The target is an ADP-ribosyltransferase from Kurthia.

Target sequence: MKKQLIAFATICSLCIPQTTAYATTTLEQQNAAYNKLSVTNKSISVDVVDKKSLDVLRSFTLKANRVVEIKKDIPKLSGKQIIIKKKTQPTGTIFVTQEKKYTYSNKTKSMPAAQRNRFDRFEKKWNKTLTTNQRKSLKDYTRSGYVDINRTLRGLQPTSPKIDNRIKAIDHALLKFKSPYDFTVWRGTELKNFKYGLKNGKLAIGASYSDKGYLSTSLVRAGTIGFGYDALIRIQTPAGNYGAPVYKLSPYENEEEYLLKRGTKFVVTGIKKEKHRTVITINTIPTP

Starting minibinder sequence: MLEKLHKLIKENQEIFEEMVEKFYLMKNSGTGSIEELRKLAGKLGDSNVLDELEKYMEIRKYK

Predicted complex (target, then binder):
């Protein structure tokens, strides 16, 4: 109990109310090409502040659904330690997306033990909060129910009372889990299907992406084996994002499934062509 | 049958990676050999694996 409360308070420390409408973010240059600023659905005014002197180095408007690359778009700031403060109440969230470096063997068949132990603890706490109907609905989704549920949500078939009940239960269940730290999930798909979630179907850095259905992902890249799609989506999920580790509810353990809440919004932050497929990196935008 | 296929994937990951890559290459470019895919499926001891893999991939696109 005490450790959980301390850890939870630490995770939420950036949520402390302030008398002004500033969100403070520290940028550390790791790779200037990947140090990116983005905002949600509304434009916000920001100050860029030197961390040492606290001087305002620049003021500008971050336009909604745009990604600003520090090296490319604000070269004077590359290499500096800065604080980004929003000036505009109350809308929009600035978040810093950095590509977290971590090492996974391309040959791992499942989560490394440390990752599994961590997610097993998270899953156990979350599972205890589920109603019978919520648990049943997630089990149904992971087995075969995703066909009807996602086709309905994506507008490919009419709904029914059973499908509506499943969707409502799954939505409520996924709102009970917030990701406790930054991590990556993986999704195999077809490039043409991914493009339907892009505004105007255009794949480009800075493009907004969303799916009206639930996005099934894997906690390991190997969990996408057997799909063979021409797109591999690498999803950067910051702490506080809604979704849940559903792999213990699934009969398909090799998928190591993590289910993202429907209506999660993303921004495309990387595109890399491999011999037989395109690897697309997207960053989730936390839902308030 | 999907559970059987999932178990085979977990136990034979390298074979399935090769099968999926060759299947995908055939689908996208028309190159490759159905006989190579059948040979890989034979290593799994189930002659119907290719048909089940295609059905599996088609259904899973809705996830």
């Amino acid at each position: 109990m005490k450790k959980q409360l301390i850890a939870f308070a630490t995770i939420c420390s950036l949520c402390i109310p302030q008398t002004t409408a500033y969100a403070t973010t520290t940028l550390e240059q790791q790779n200037a090409a990947y140090n990116k600023l983005s905002v949600t659905n509304k434009s916000i005014s920001v100050d860029v502040v030197d961390k040492k002197s606290l001087d305002v180095l620049r003021s500008f408007t971050l336009k909604a659904n745009r990604v600003v690359e520090i090296k490319k778009d604000i070269p004077k700031l590359s290499g500096k330690q800065i604080i980004i403060k929003k000036k505009t109440q109350p809308t929009g969230t600035i978040f810093v997306t950095q590509e977290k470096k971590y090492t996974y063997s391309n040959k791992t068949k499942s989560m490394p033990a440390a990752q599994r132990n961590r997610f097993d603890r998270f899953e156990k706490k979350w599972n205890k909060t589920l109603t019978t109907n919520q648990r049943k609905s997630l089990k149904d989704y992971t087995r075969s129910g995703y066909v009807d549920i996602n086709r309905t949500l994506r507008g490919l078939q009419p709904t029914s009372p059973k499908i509506d009940n499943r969707i409502k239960a799954i939505d409520h269940a996924l709102l009970k889990f917030k990701s406790p730290y930054d991590f990556t999930v993986w999704r195999g798909t077809e490039l043409k299907n991914f493009k339907y979630g892009l505004k105007n179907g255009k794949l480009a850095i800075g493009a907004s992406y969303s799916d009206k259905g639930y996005l099934s992902t894997s906690l390991v890249r190997a969990g996408t084996i057997g799909f063979g799609y021409d797109a591999l989506i690498r999803i950067q999920t910051p702490a506080g994002n809604y979704g849940a580790p559903v792999y213990k509810l699934s009969p398909y353990e090799n998928e190591e499934e993590y289910l993202l809440k429907r209506g999660t919004k993303f921004v495309v932050t990387g595109i890399k062509k491999e011999k037989h497929r395109t690897v697309i990196t997207i960053n989730t935008i936390p839902t308030p | 049958m999907l559970e059987k296929l999932h178990k085979l994937i977990k136990e034979n990951q390298e074979i399935f990676e090769e099968m999926v890559e060759k299947f995908y290459l055939m689908k996208n470019s028309g190159t490759g050999s159905i006989e190579e895919l059948r040979k890989l499926a034979g290593k799994l001891g189930d002659s119907n694996v290719l048909d089940e893999l295609e059905k599996y991939m088609e259904i899973r696109k809705y996830k």

All structures and outcomes below are computational predictions, and none has been tested experimentally.

The first variant carries V20F and E21D in the binder's second helix and is, by the model, about as likely to bind as the start. The larger F20 lies against target I225 and G226 instead of G228, while the shorter D21 loses the contact with target H276. Gains and losses may offset each other, and the starting sequence remains the working design.

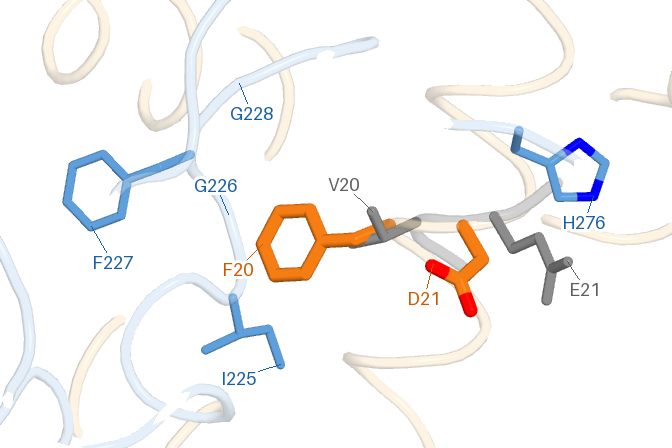
V20F and E21D near target I225, G226, G228 and H276, with old side chains in gray, new ones in orange and target residues in blue. Only one of the repeated predictions is pictured each time, with dashes for its possible hydrogen bonds; the text counts only contacts that most of the models share.

K63M, at the binder's C-terminus, lowers the predicted likelihood of binding. K63 sits against target T142, Y146 and S216, hydrogen-bonds to the T142 backbone and forms salt bridges with E255 and E257. With methionine, the binder has no reliable placement. Methionine is similarly long but uncharged, which suggests that this acidic site needs the lysine's amino group. K63 is retained.

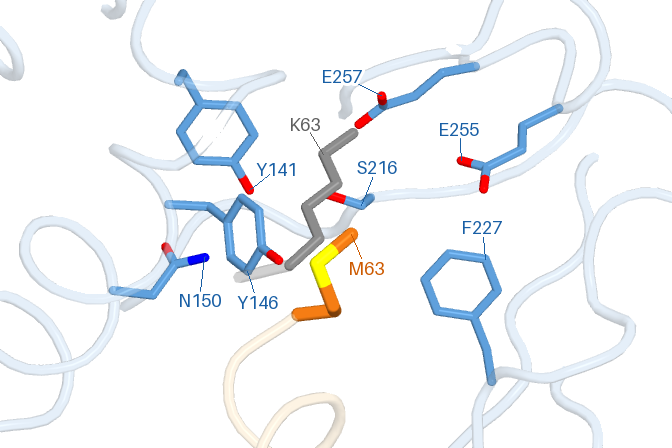
K63M among target Y146, S216, E255 and E257.

Combining H6L in the first helix with R60V in the fourth makes the binder less likely to bind, by the model. H6 hydrogen-bonds to target N254 and E255, and R60 rests on F227 while forming a salt bridge with E255. Neither hydrophobic replacement can supply those polar interactions, which may be why the bound position becomes uncertain. The two effects cannot be separated, and both mutations are dropped.

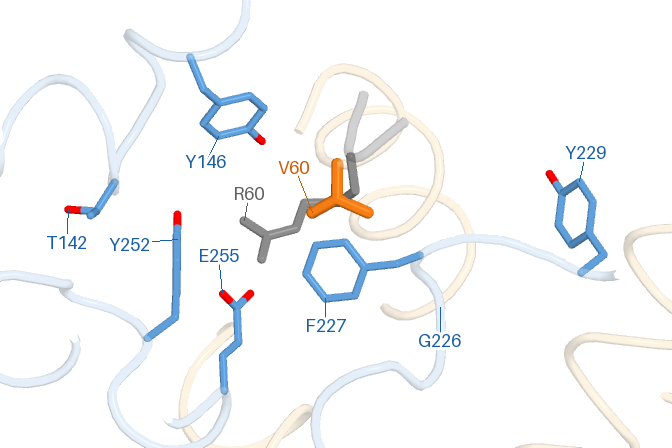
R60V beside target Y146, F227, Y252 and E255.

A variant with E3R in the first helix and K61Y in the fourth is predicted to be less likely to bind. E3 only grazes target P251 and Y252, and K61 bonds to target Y229 through its backbone, which tyrosine could in principle also do. The variant cannot be placed with confidence, and these sparse contacts do not explain why. The working design is unchanged.

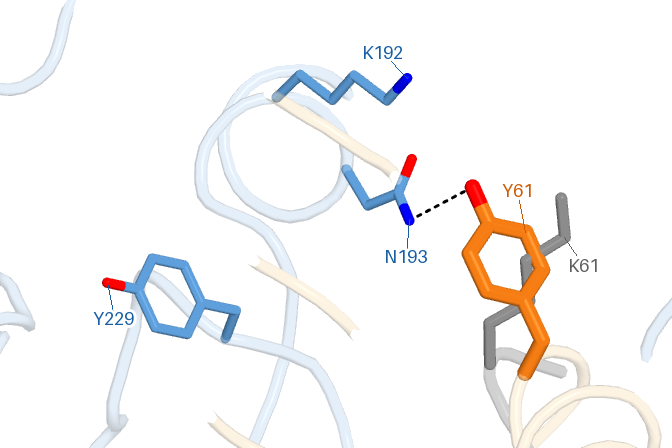
K61Y near target K192, N193 and Y229.

With K63Y at the C-terminus, the model finds binding less likely, and the mutation is discarded. No dependable complex emerges. Tyrosine can donate a hydrogen bond, but its bulky, neutral ring presumably cannot replace the lysine's pairing with target E255 and E257.

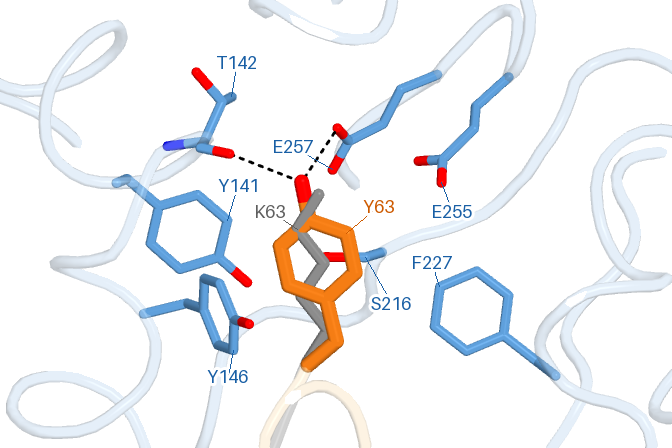
K63Y among target T142, Y146, E255 and E257.

K63L, at the same position, also leaves the binder less likely to bind in the prediction. Its location on the target is again unresolved, so no leucine contacts can be assigned. Flexible, aromatic and branched replacements all remove the positive charge, making that the simplest explanation for their shared result. Lysine stays.

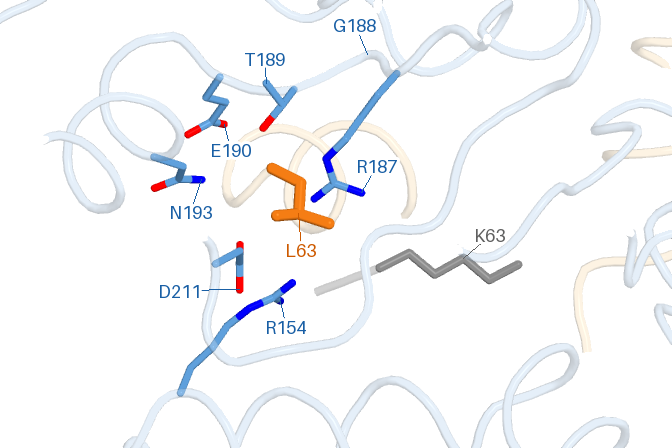
K63L, with the variant laid onto the earlier design's pose and target R154, R187, E190 and D211 drawn.

Q13M and N28Q, both in the second helix, leave the modelled likelihood of binding about the same. M13 keeps the contact with target K109 but gives up I225, while Q28 brushes Y229 as well as the D230 that N28 skims. Binder M57 gains a contact with target G226. These small exchanges appear to matter little, and neither mutation is kept.

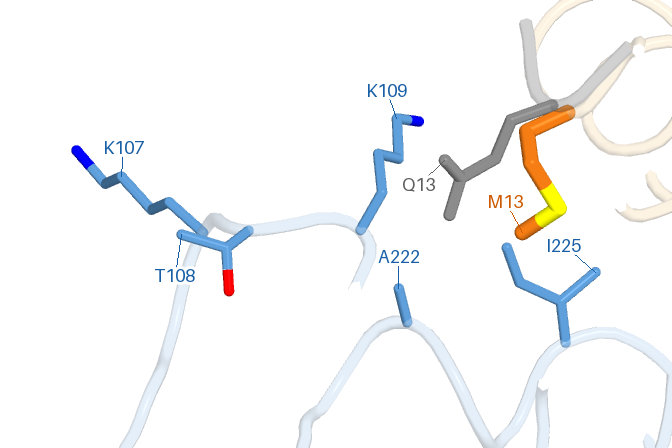
Q13M beside target K109, A222 and I225.

Y62W, in the fourth helix, makes predicted binding neither more nor less likely. Tryptophan covers target Y146, V147 and R151 as tyrosine does, and its backbone still bonds to N150 and R154. It reaches target L156 but loses the hydrogen bond to R151. This surface seems to accept either aromatic ring, and the working design keeps Y62.

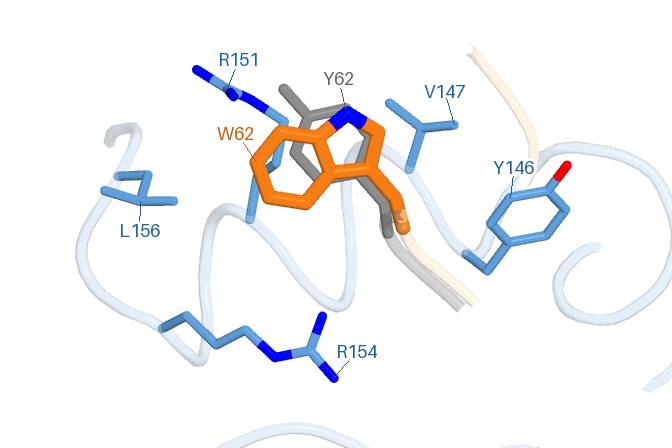
Y62W against target Y146, V147, R151, R154 and L156.

H6S, in the first helix, makes the binder far more likely to bind, by the model. Histidine contacts target Y252 and hydrogen-bonds to N254 and E255. Serine gives up E255, keeps the other interactions and adds hydrogen bonds to the backbone of target E253 and N254. Elsewhere, binder I9 meets target N254, binder Y56 bonds to that same residue, and binder Q13 bonds to the backbone of target K109, although Y62 loses its bond to target R151. A small hydroxyl side chain plausibly lets the helix settle closer to the target backbone than a ring allows. This variant becomes the working design.

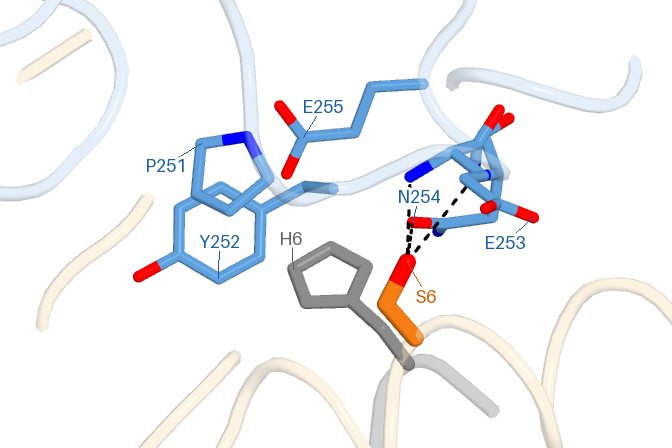
H6S beside target P251, Y252, E253, N254 and E255.

On this background, E21F in the second helix reduces the computed likelihood of binding. E21 now has no stable partner, whereas F21 lies against target Y229 and H276, and binder I59 and R60 gain contacts around target R143 and Y146. The added contacts do not account for the poorer result, and the mutation is not carried forward.

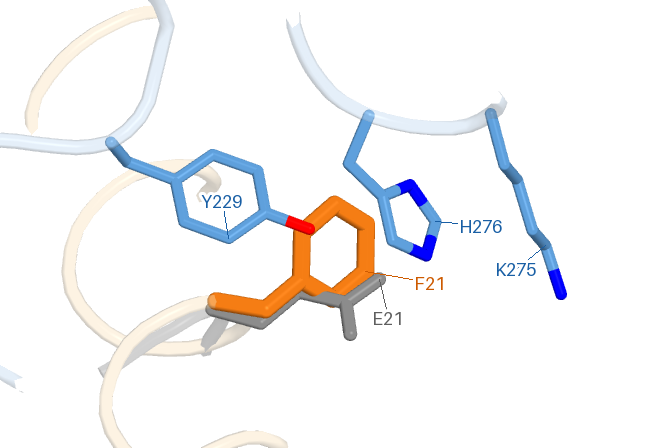
E21F near target Y229, K275 and H276.

Together, E21K and Y24W in the second helix give a variant that the model considers more likely to bind. K21 reaches target Y229, and W24 spans Y229 and D230 where Y24 meets only Y229. Binder V20 also picks up target G226, and binder L25 picks up H276. The broader indole may cover this loop better, and replacing a negative charge with a positive one may suit the neighbourhood of D230, though no salt bridge appears. Neither mutation is tested alone, so the gain belongs to the pair. Both join H6S in the working design.

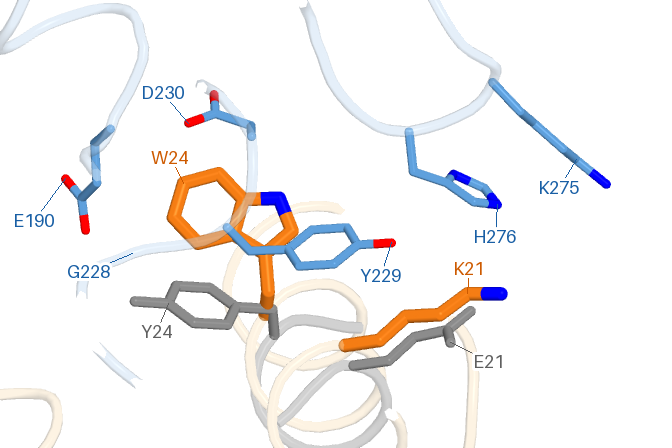
Y24W and E21K beside target Y229, D230 and H276.

V20Y, in the same helix, is predicted to be about as likely to bind as the working design. Tyrosine retains valine's contacts with target G226 and Y229 and hydrogen-bonds to the backbone of G226 and G228. Meanwhile, binder S6 loses its bond to the target N254 backbone, binder Y56 leaves target F227, and binder K10 switches its salt bridge from target E256 to E253. Losses elsewhere may cancel the local gain, and V20 stays.

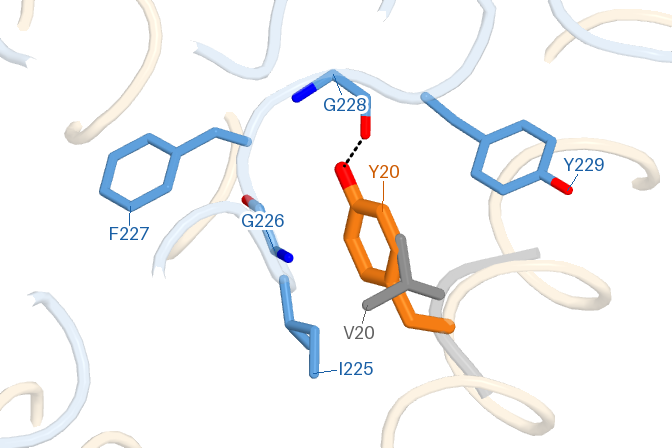
V20Y along target I225, G226, F227, G228 and Y229.

S6H in the first helix, paired with Q13P in the second, makes binding far less likely in the model. The restored histidine bonds to target R143 and Y252 instead of E253 and N254. P13 loses glutamine's contacts with target K109, A222 and I225, including the bond to the K109 backbone. The earlier H6S result suggests that removing serine is costly, and proline, which lacks a backbone amide hydrogen, may also disturb the helix. Both mutations are rejected.

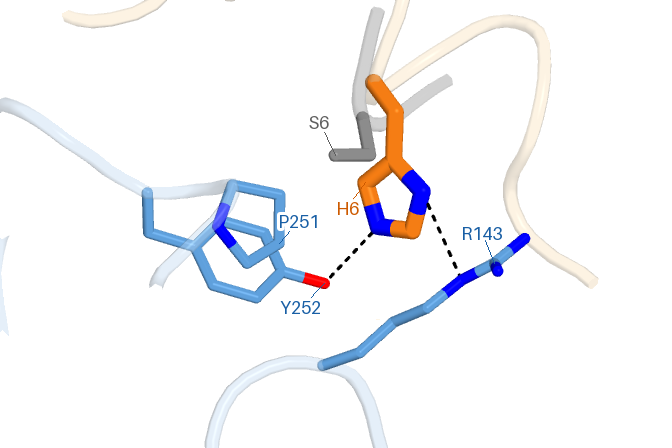
S6H near target R143, P251 and Y252, with the old binder laid onto the new pose.

The variant with S6Q and Q13P is likewise far less likely to bind, by the model. Q6 still touches target Y252 but makes none of serine's hydrogen bonds, and P13 only skims target K109 and I225. Glutamine is polar but may be too long for the geometry that serine achieves. Because proline is present again, the share due to each mutation is unknown. S6 and Q13 remain.

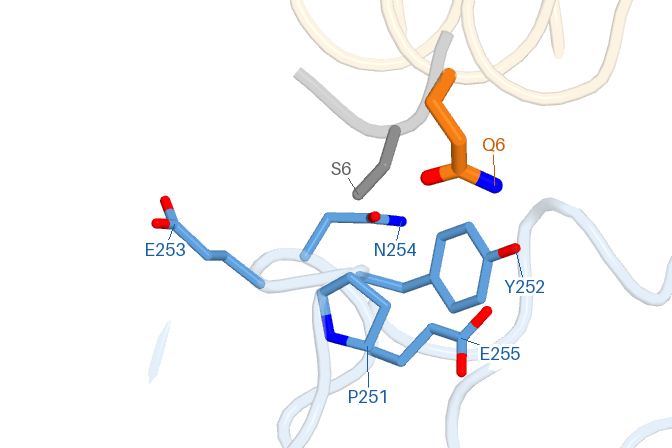
S6Q beside target Y252, E253 and N254.

E17Q, in the second helix, leaves the predicted chance of binding essentially unchanged. Both side chains rest against target I225, suggesting that this contact depends on their similar shape more than on charge. Binder E3 loses its contact with target Y252, and the mutation is not adopted.

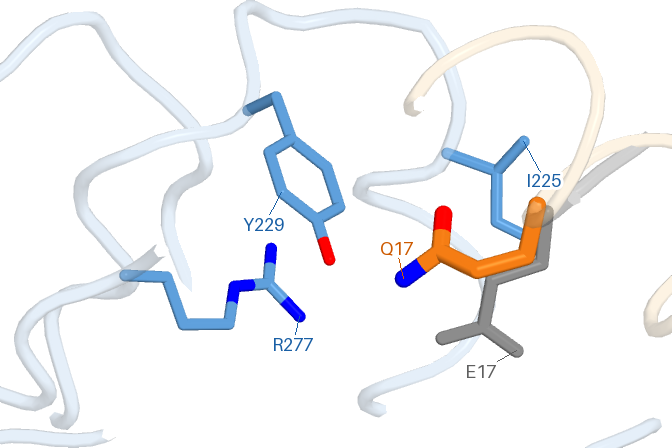
E17Q near target I225, Y229 and R277.

The best design overall carries H6S, E21K and Y24W. By the model, it is far more likely to bind than the start, and its interface is predicted with confidence.

Final sequence: MLEKLSKLIKENQEIFEEMVKKFWLMKNSGTGSIEELRKLAGKLGDSNVLDELEKYMEIRKYK

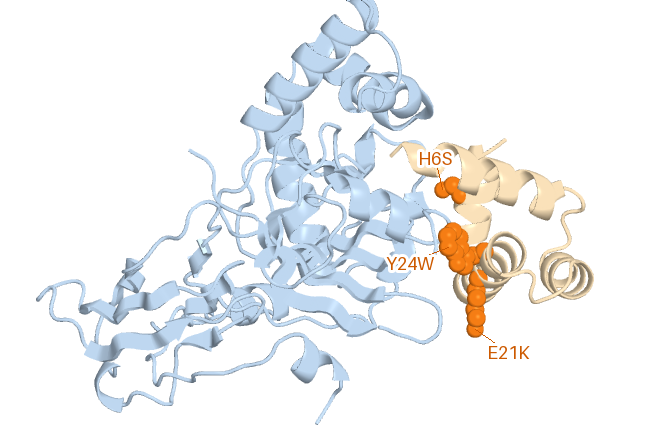
The whole final complex, with the target in pale blue, the binder in pale orange and the side chains changed by H6S, E21K and Y24W as orange spheres.

The predictions favor a binder that engages three parts of this target. At the acidic site formed by target E255 and E257, they favor lysine at binder position 63, where methionine, tyrosine and leucine each lower the modelled likelihood of binding. Beside it, position 62 can present tyrosine or tryptophan to target Y146, V147 and R151. Binder R60 adds a salt bridge to E255, although its contribution is not isolated.

At target Y252 to N254, the predictions favor serine at binder position 6, a small side chain that hydrogen-bonds to the target backbone and gives the clearest gain from a single mutation. At the target loop bearing Y229 and D230, they favor lysine at binder position 21 together with tryptophan at 24. Nearby binder positions are more tolerant, with glutamate or glutamine serving at 17 and valine or tyrosine at 20.

The predictions disfavor a neutral side chain at binder position 63, phenylalanine at 21, and the pairs H6L with R60V and E3R with K61Y. They weigh most heavily against a larger residue at 6 combined with proline at 13. Extra contacts alone do not make predicted binding more likely, so the favored designs extend the interface while preserving the polar interactions of S6 and K63.